The difficulty of this site was that it asked for opposite chemistries side by side. The target, the ABM domain-containing protein from Aerococcus, presented a greasy patch that included Ile4, Trp64 and Ala89. Next to it ran a polar loop, Ser70 to Pro76, where acidic Asp71 and Asp74 alternated with basic Lys72 and Arg73. Glu68 and Arg25 added further charge. A binder had to bury oil in one place and match charges in the other, without putting like against like.

Target sequence: MFVILQKITTEAEHTEDVIKKLGDREIITEQDGFVDMSVLKGEEQEDGKDVIFVIGRWENKDAWAAWEASDKRDQPNDPDKAEIVSMTAGKFDSQVILESK

The binder was an antibody Fv, with residues numbered sequentially along each chain. Structures and verdicts on binding alike were computed; nothing here was measured.

Starting design, VH then VL: VH: EVQLVESGGGLVQPGGSLRLSCAASGFNFELYKINWVRQAPGKGLEWVGFIRDAEDFYTTEYSTSVKGRFTISRDNSKNTLYLQMNSLRAEDTAVYYCARVLFFGTLDFWGQGTLVTVSS VL: DIQMTQSPSSLSASVGDRVTITCRASSSIDSLHWYQQKPGKAPKLLIYDTSTLQSGVPSRFSGSGSGTDYTLTISSLQPEDFATYYCQQFDPYTYTFGQGTKLEIK

Here is the predicted structure of the unmutated complex.
């Protein structure tokens, strides 16, 4: 499984709108090899700002690369960049090491 | 107010090097993809290359005319985009613009440009 | 790479005229953008995604097209519309401009 992890920092008044707009990006669900996307809202603030994590799961790196190359990026319904304080991202290979029955 | 201001242009000899800067203000720089576009005197617009945003890991793409000679970088702490130009040729003579990406690969805001002249 | 060819390369027109500029792609594209550039100035975004006017652009400008053939129309030419117009497309790794159309006063 290939994973994209984003850390997004927002002012508290914008956090729920950012989360909503992340969920409005339905075009990504049409991509071959897209598995799912989850939002983690932090329970604590950093420097007075909310922190959220976005976990995007892809079947493999090639599936993500096809999406990265797509002209379907940068949509009008993406989160408003003025509502985001900062963003960082990472690429990960993931393995299931413990699994419930 | 959104601003993009290019600087570092000048006269340089063929085979020389030059570094251009694009200072950004009035928007959250790290969240935008930014292009370099050039225009030779009396000619049309020519795409040079671009650098992606934080979401896309700041990767770069270049036109075939400059690939291997030019390098785009950004310093997000200074809100500044750079174009390192090496092995300059007479055909690189142009006004160089930086331009911000909005939707669908559109360039919604442009700087006023900086002139590079490559001449003996 | 996709090539963008504009027609005509230049034209002369009078205030009040209807003007049409075309842009042809070498292969099918999904959308096309238009820019206006006046002498000594940076380009300005005019129309994006084929037909959507950028904020502040007068309604006399319109865009249309699909596939390989796209048009920019000015329904009633004004003195401030004399400029050079460029089309542009984005193919995931590259940006391509047309060669430009210079619109001059007759």
């Amino acid at each position: 499984m290939f994973v994209i992890l984003q850390k997004i920092t927002t002012e508290a008044e914008h956090t729920e709108d950012v989360i909503k707009k992340l969920g409005d990006r339905e075009i990504i669900t049409e991509q071959d090899g897209f598995v799912d996307m989850s939002v983690l809202k932090g329970e604590e603030q950093e420097d007075g700002k909310d922190v959220i994590f976005v976990i995007g799961r892809w079947e493999n790196k090639d599936a993500w690369a096809a999406w990265e190359a797509s002209d379907k990026r940068d949509q009008p319904n993406d989160p408003d960049k003025a509502e985001i304080v900062s963003m960082t991202a990472g690429k990960f290979d993931s393995q299931v090491i413990l699994e419930s029955k | 107010e959104v601003q993009l201001v290019e600087s570092g242009g000048g006269l340089v000899q063929p085979g020389g090097s030059l570094r251009l800067s694009c200072a950004a203000s009035g928007f959250n720089f790290e969240l935008y993809k930014i292009n370099w576009v050039r225009q030779a005197p009396g000619k049309g617009l020519e795409w040079v290359g671009f650098i992606r945003d934080a979401e896309d890991f700041y990767t770069t793409e270049y036109s075939t005319s400059v690939k291997g000679r030019f390098t785009i970088s950004r310093d997000n702490s200074k809100n500044t985009l750079y174009l390192q130009m090496n092995s300059l040729r007479a055909e690189d003579t142009a006004v160089y613009y930086c331009a911000r990406v909005l939707f669908f690969g559109t360039l919604d805001f442009w700087g006023q440009g900086t002139l590079v002249t490559v001449s003996s | 790479d996709i090539q963008m060819t504009q027609s005509p390369s230049s034209l002369s027109a009078s205030v009040g005229d209807r003007v049409t500029i075309t842009c042809r792609a070498s292969s099918s594209i999904d959308s096309l953008h238009w820019y206006q550039q006046k002498p000594g100035k940076a380009p300005k975004l005019l129309i994006y995604d084929t037909s959507t006017l950028q904020s502040g652009v007068p309604s006399r400008f319109s865009g249309s097209g699909s596939g390989t053939d796209y048009t920019l129309t000015i329904s009633s030419l004004q003195p401030e519309d004399f400029a050079t117009y460029y089309c542009q497309q984005f193919d995931p790794y590259t940006y391509t401009f047309g060669q430009g159309t210079k619109l001059e006063i007759k």

At the outset, VH Phe57 covered the greasy patch, VH Lys33 and Glu55 paired with target charges, and the third CDRs of both chains leaned on the loop. Each mutant below was compared with the incumbent, the best design up to that point.

The first mutant combined VH Ala54→Phe and Phe57→Gln, both in CDR-H2. It was predicted to bind far worse than the incumbent, which stayed. Ala54 had only grazed the target's Met87 and Ala89, whereas Phe57 had lain against Ile4, Trp64, Ala89, Gly90 and Lys91. The mutant's modelled placement was too uncertain to read contacts from. Trading an aromatic ring for a polar amide over a greasy patch probably hurt, but the bulkier residue at 54 may have contributed.

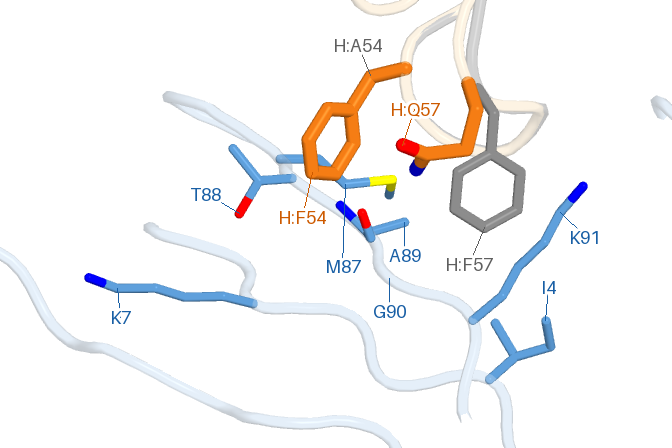
VH Phe57→Gln and Ala54→Phe laid onto the earlier design's pose, near target Ile4, Lys7, Met87, Thr88, Ala89, Gly90 and Lys91; old side chains are gray, new ones orange and target residues blue. Here and below, any dashes link polar atoms that lie close in one sampled model; a bond that most other predictions lack is treated as absent in the text.

Next came VH Phe103→Tyr and Phe104→Tyr, neighbors in CDR-H3. The predicted call was better binding, and the pair was carried forward. Phe103 had rested on the target's Gln75 and Pro76, and Tyr103 kept those contacts while reaching Asp74. Phe104 had touched Pro76 and bonded backbone to backbone with Asp74; Tyr104 kept both and added a hydrogen bond to Gln75. Tyrosine plausibly suited this stretch because it stayed aromatic for the proline while offering polarity to its neighbors.

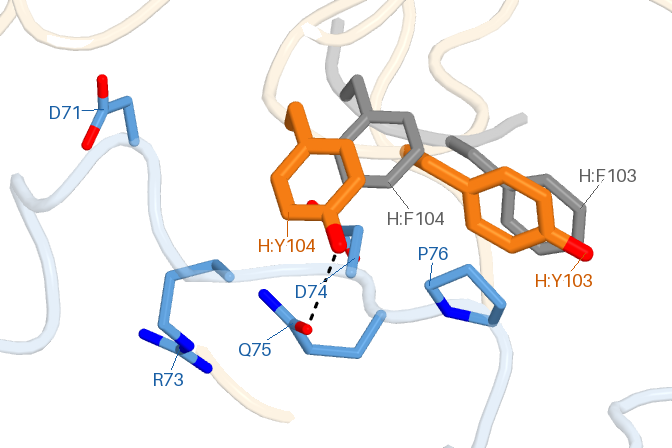
VH Phe104→Tyr and Phe103→Tyr beside target Asp71, Arg73, Asp74, Gln75 and Pro76.

The replacement VH Asp53→Ser, in CDR-H2, was estimated to have a much lower affinity than the incumbent and was dropped. Asp53 had sat close to the target's Asp74, an apparently unfavorable pairing of like charges, and Ser53 made no lasting contact. Losing that repulsion should have helped if anything, so the contacts do not explain the result.

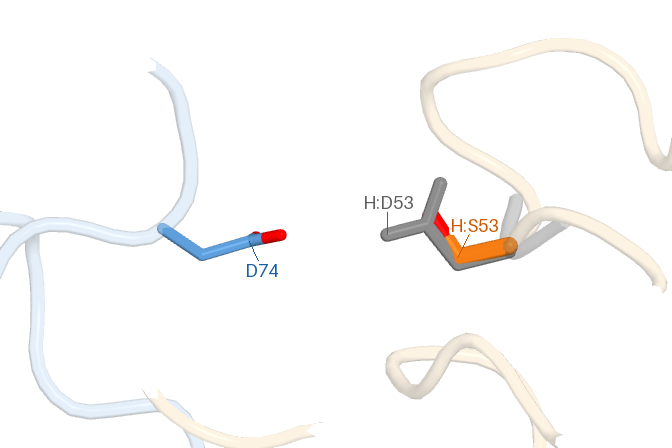
VH Asp53→Ser near target Asp74.

In CDR-L3, VL Tyr93→Asn gave an improved predicted verdict and became part of the incumbent. Tyr93 had lain against the target's Ala69. Asn93 still did, and its backbone now also hydrogen-bonded to the backbone of Ala69. A smaller side chain may have let the chains come together more comfortably there.

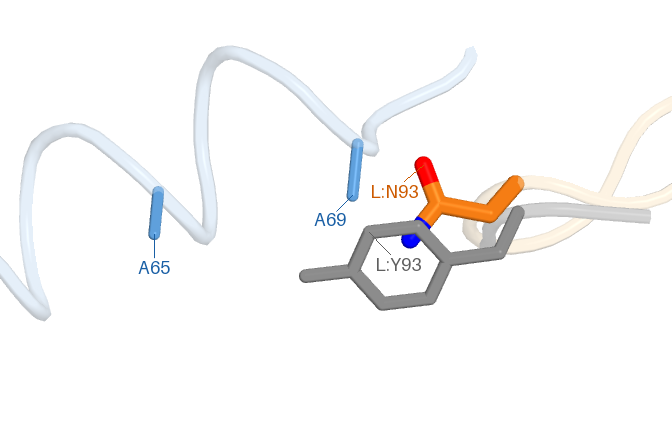
VL Tyr93→Asn beside target Ala65 and Ala69.

The following mutant paired VH Leu102→Gly in CDR-H3 with VL Thr94→Ile in CDR-L3. The model made the binder stickier toward the target, and both replacements were kept. Residue 102 only grazed the target's Asp74 before and after, and residue 94 had no lasting contact in either form. The interface therefore offers no explanation, and the gain cannot be assigned to one replacement or the other.

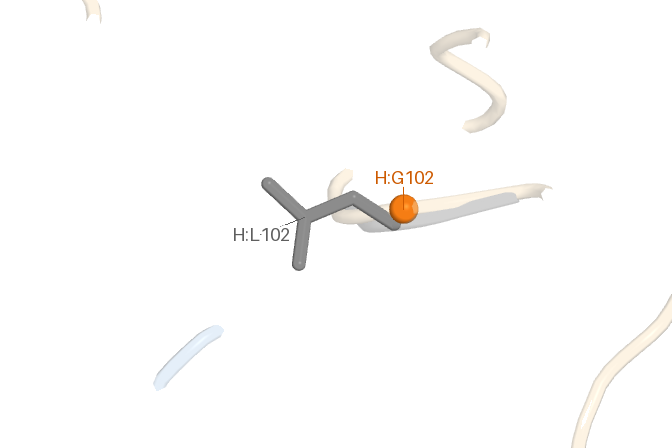
VH Leu102→Gly, with no target residue close enough to be drawn.

VH Lys33→Asn, in CDR-H1, was worth examining because it was predicted to impair binding badly; the incumbent stood. Lys33 had formed a salt bridge with the target's Asp74, despite having Arg73 nearby. Asn33 made only slight contact with Asp74, and VH Asn28 lost its hydrogen bond to the backbone of Val85. Asparagine carries no charge, so the lost salt bridge is the likeliest reason.

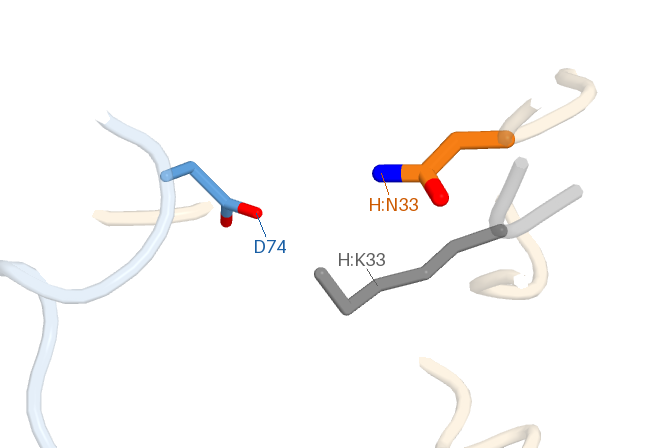
VH Lys33→Asn near target Asp74.

VL Asp91→Tyr and Asn93→Lys were then made together in CDR-L3. This mutant ranked worse than the incumbent in the prediction and was set aside. Asp91 had hydrogen-bonded to the backbone of the target's Asp71, although the two acids were close. Tyr91 was left with a glancing contact. Asn93 gave up its backbone bond to Ala69, and Lys93 reached the backbone of Ala69 with its side chain instead. The whole binder also shifted, costing VH Lys33 its salt bridge with Asp74, while VH Arg52 gained one. With so much moving, neither replacement can be singled out.

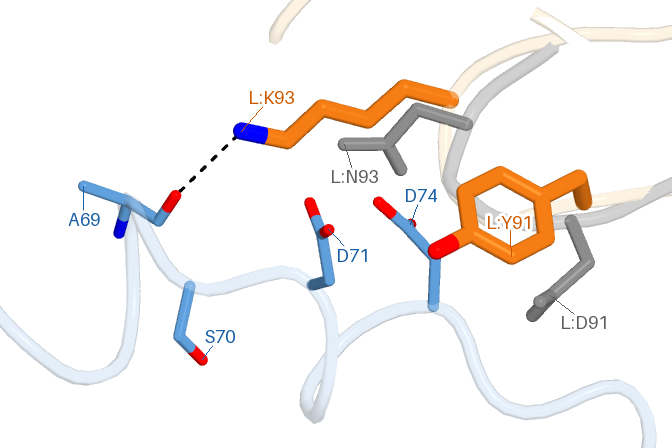
VL Asn93→Lys and Asp91→Tyr, with the old binder laid onto the new pose, near target Ala69, Ser70, Asp71 and Asp74.

VH Ala54→Trp and Asp56→Asn returned to CDR-H2. The predicted call was a large loss of binding, and the incumbent was retained. Ala54 had sat against the target's Met87, while Asp56 had bridged to Arg73 and lain beside Glu68. No trustworthy placement emerged for the mutant. Much greater bulk at 54 and lost charge at 56 are both reasonable suspects, and this pairing cannot separate them.

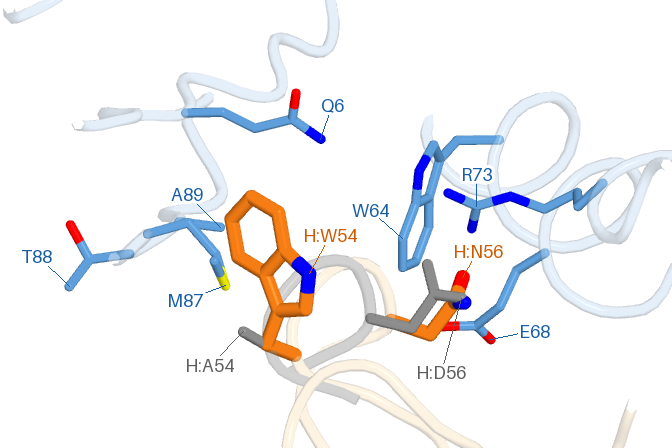
VH Ala54→Trp and Asp56→Asn near target Gln6, Trp64, Glu68, Arg73, Met87, Thr88 and Ala89.

VH Tyr32→Leu, in CDR-H1, was joined with Ala54→Val, in CDR-H2. The mutant's affinity was estimated to be far below the incumbent's, and it went no further. Tyr32 had rested on the target's Lys81, but Leu32 found no lasting contact. Val54 kept Met87 and added Thr88. Elsewhere, VH Leu31 lost its backbone bond to Lys81 and VH Glu55 its contact with Met87. The loss of an aromatic side chain beside a lysine may have mattered, though the extra contact at 54 shows that more touching did not mean better predicted binding.

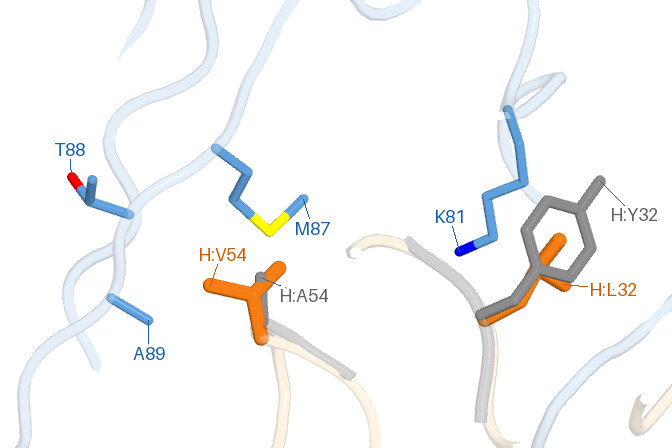
VH Ala54→Val and Tyr32→Leu near target Lys81, Met87, Thr88 and Ala89.

VH Asn28→Val, in CDR-H1, and Glu55→Leu, in CDR-H2, came as a pair. The predicted verdict was much worse, leaving the incumbent in place. Asn28 had hydrogen-bonded to the backbone of the target's Ile84 and Val85, and Val28 merely brushed them. Glu55 had bonded to Gln6 and bridged to Arg73; Leu55 touched Gln6, Trp64 and Met87 instead. Both replacements put hydrocarbon where polar groups had been paired, which probably accounts for the predicted loss, in proportions unknown.

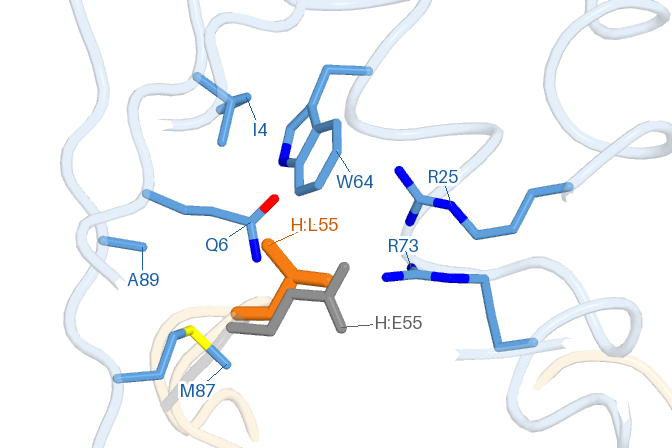
VH Glu55→Leu near target Ile4, Gln6, Arg25, Trp64, Arg73, Met87 and Ala89.

VH Gly105→Ser, in CDR-H3, and VL Pro92→Glu, in CDR-L3, were tried together. The model predicted a stickier binder, and the pair joined the incumbent. Gly105 had no lasting contact, while Ser105 lightly touched the target's Ser70, Asp71, Arg73 and Asp74. Pro92 had grazed Ala69, and Glu92 bonded to it backbone to backbone. That new bond may have helped, but the two replacements were never separated.

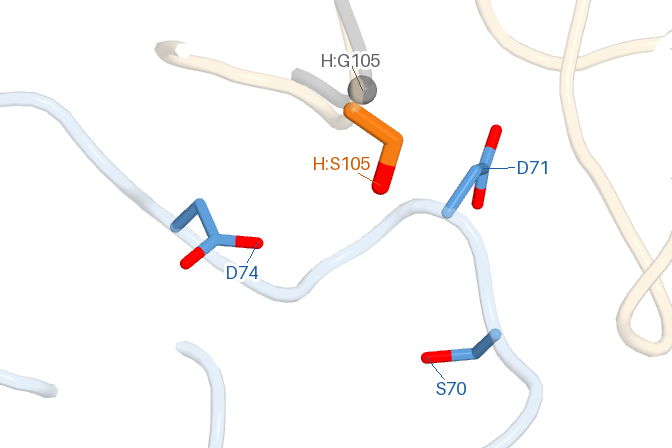
VH Gly105→Ser near target Ser70, Asp71 and Asp74.

The CDR-H2 replacement VH Arg52→Tyr deserved attention because it was predicted to weaken binding; it was not adopted. Arg52 had lain against the target's Glu68. Tyr52 did too, and its side chain also hydrogen-bonded to the backbone of Glu68. Yet VH Glu30 lost its bond to the backbone of Met87, and VH Ala54 its contact with Met87. A neutral ring in place of a positive charge beside an acid is a plausible cause.

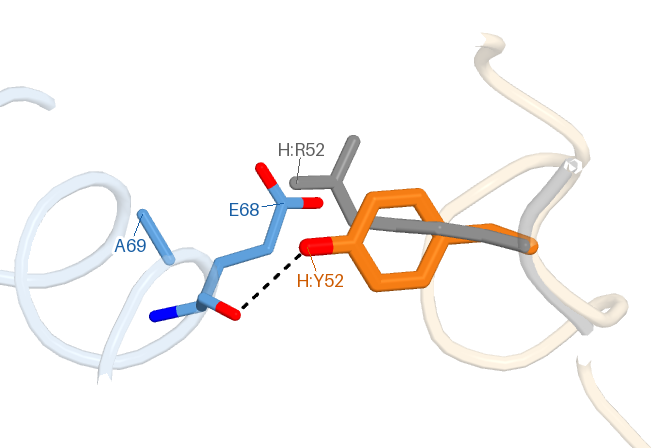
VH Arg52→Tyr near target Glu68 and Ala69.

VH Asp56→His was predicted to be far worse than the incumbent, which remained. Asp56 had made a salt bridge with the target's Arg73, with Glu68 uncomfortably close. His56 touched both residues and hydrogen-bonded to Arg73, but it had no negative charge to offer. The lost salt bridge probably outweighed the new contacts and the relief of repulsion.

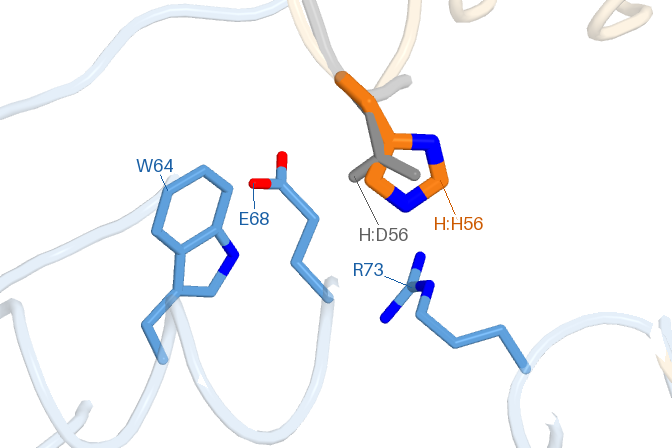
VH Asp56→His near target Trp64, Glu68 and Arg73.

VH Thr59→Leu, in CDR-H2, and VL Phe90→Asn, in CDR-L3, formed the next mutant. The predicted call was a severe reduction in binding, and neither was kept. Thr59 had skimmed the target's Glu68, and Leu59 lay more fully against it. Phe90 had covered Ser70 and Asp71, where Asn90 left only a slight touch on Asp71. Loss of the large aromatic surface at 90 may explain much of this, though an oily leucine beside an acid could have added to it.

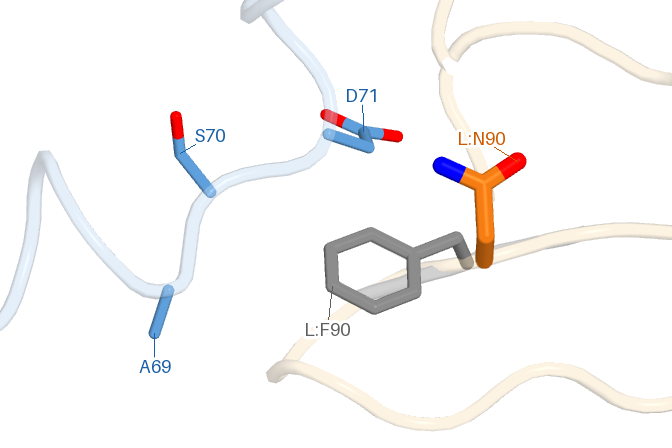
VL Phe90→Asn near target Ala69, Ser70 and Asp71.

VH Arg52→Lys was combined with VL Asp91→Asn. The mutant's affinity was estimated to be close to the incumbent's, so the incumbent was left unchanged. Arg52 had rested on the target's Glu68; Lys52 formed a salt bridge with it and hydrogen-bonded to its backbone. Asp91 had stood near Asp71, and Asn91 removed that like charge but made only faint contacts. Keeping a positive charge at 52 may be why little changed, although opposing effects could also have canceled.

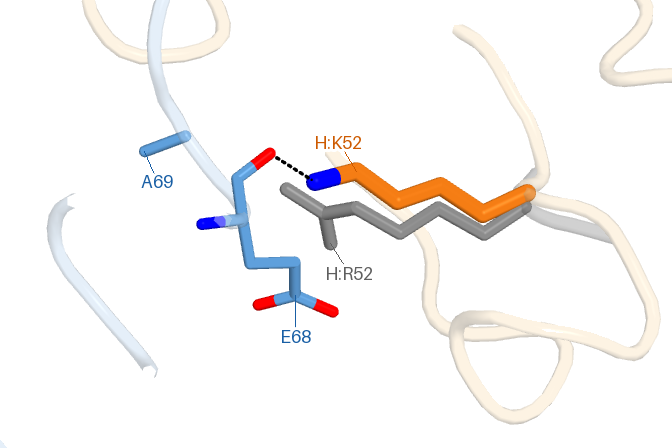
VH Arg52→Lys near target Glu68 and Ala69.

VH Phe57→Tyr and VL Glu92→Asp were also made together. The predicted verdict was worsened binding, and the incumbent held. Phe57 had covered the target's Ile4, Trp64, Ala89, Gly90 and Lys91, whereas Tyr57 only skimmed Ala89. Asp92 preserved the backbone bond to Ala69 that Glu92 had made. The likelier cause was therefore position 57, where a polar hydroxyl fits poorly with a greasy patch.

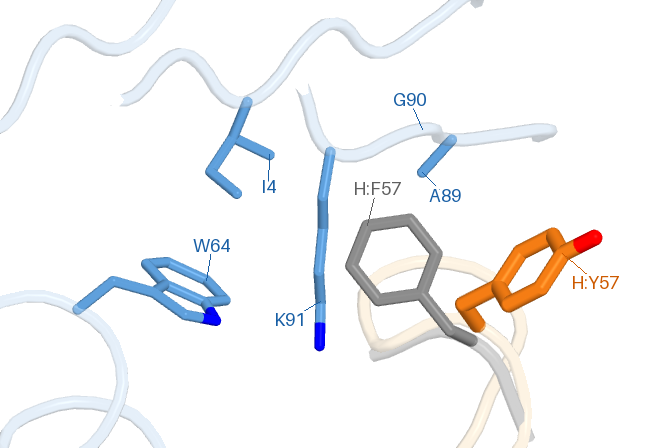
VH Phe57→Tyr near target Ile4, Trp64, Ala89, Gly90 and Lys91.

The best design overall was thus the incumbent established by VH Gly105→Ser with VL Pro92→Glu. It also carried VH Leu102→Gly, Phe103→Tyr and Phe104→Tyr, and VL Asn93 and Ile94. It was predicted to bind far better than the starting design.

Final design, VH then VL: VH: EVQLVESGGGLVQPGGSLRLSCAASGFNFELYKINWVRQAPGKGLEWVGFIRDAEDFYTTEYSTSVKGRFTISRDNSKNTLYLQMNSLRAEDTAVYYCARVGYYSTLDFWGQGTLVTVSS VL: DIQMTQSPSSLSASVGDRVTITCRASSSIDSLHWYQQKPGKAPKLLIYDTSTLQSGVPSRFSGSGSGTDYTLTISSLQPEDFATYYCQQFDENIYTFGQGTKLEIK

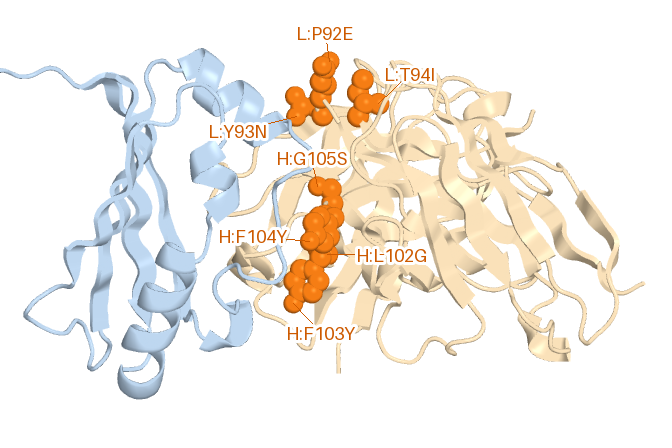
The whole final complex, with the target pale blue, the binder pale orange and the side chains that differ from the start shown as orange spheres.

For this target, the predictions favored a binder that kept its oil and its charges in separate places. VH 57 appeared to need a purely hydrophobic aromatic for the patch around Trp64, since both glutamine and tyrosine there came with predicted losses. VH 33 called for a positive charge to meet Asp74, and VH 56 for a negative one to meet Arg73. VH 55 probably wanted its acid too, though leucine was tried only alongside a change at 28, where a polar side chain seemed preferable. VH 52 tolerated lysine but not tyrosine, which hints at a positive charge facing Glu68.

Against the loop, tyrosines at VH 103 and 104 were favored as a pair, and an aromatic at VL 90 probably helped. Asparagine at VL 93 was favored over tyrosine, and lysine did poorly there in company with another change. Small alanine looked safest at VH 54, because every larger residue tried there belonged to a losing mutant, though never alone. VH Asp53 was best left in place even though its contacts gave no reason. The main things to avoid were polar groups over the greasy patch, oily side chains in place of paired polar ones, and the assumption that a new contact must bring a better predicted affinity.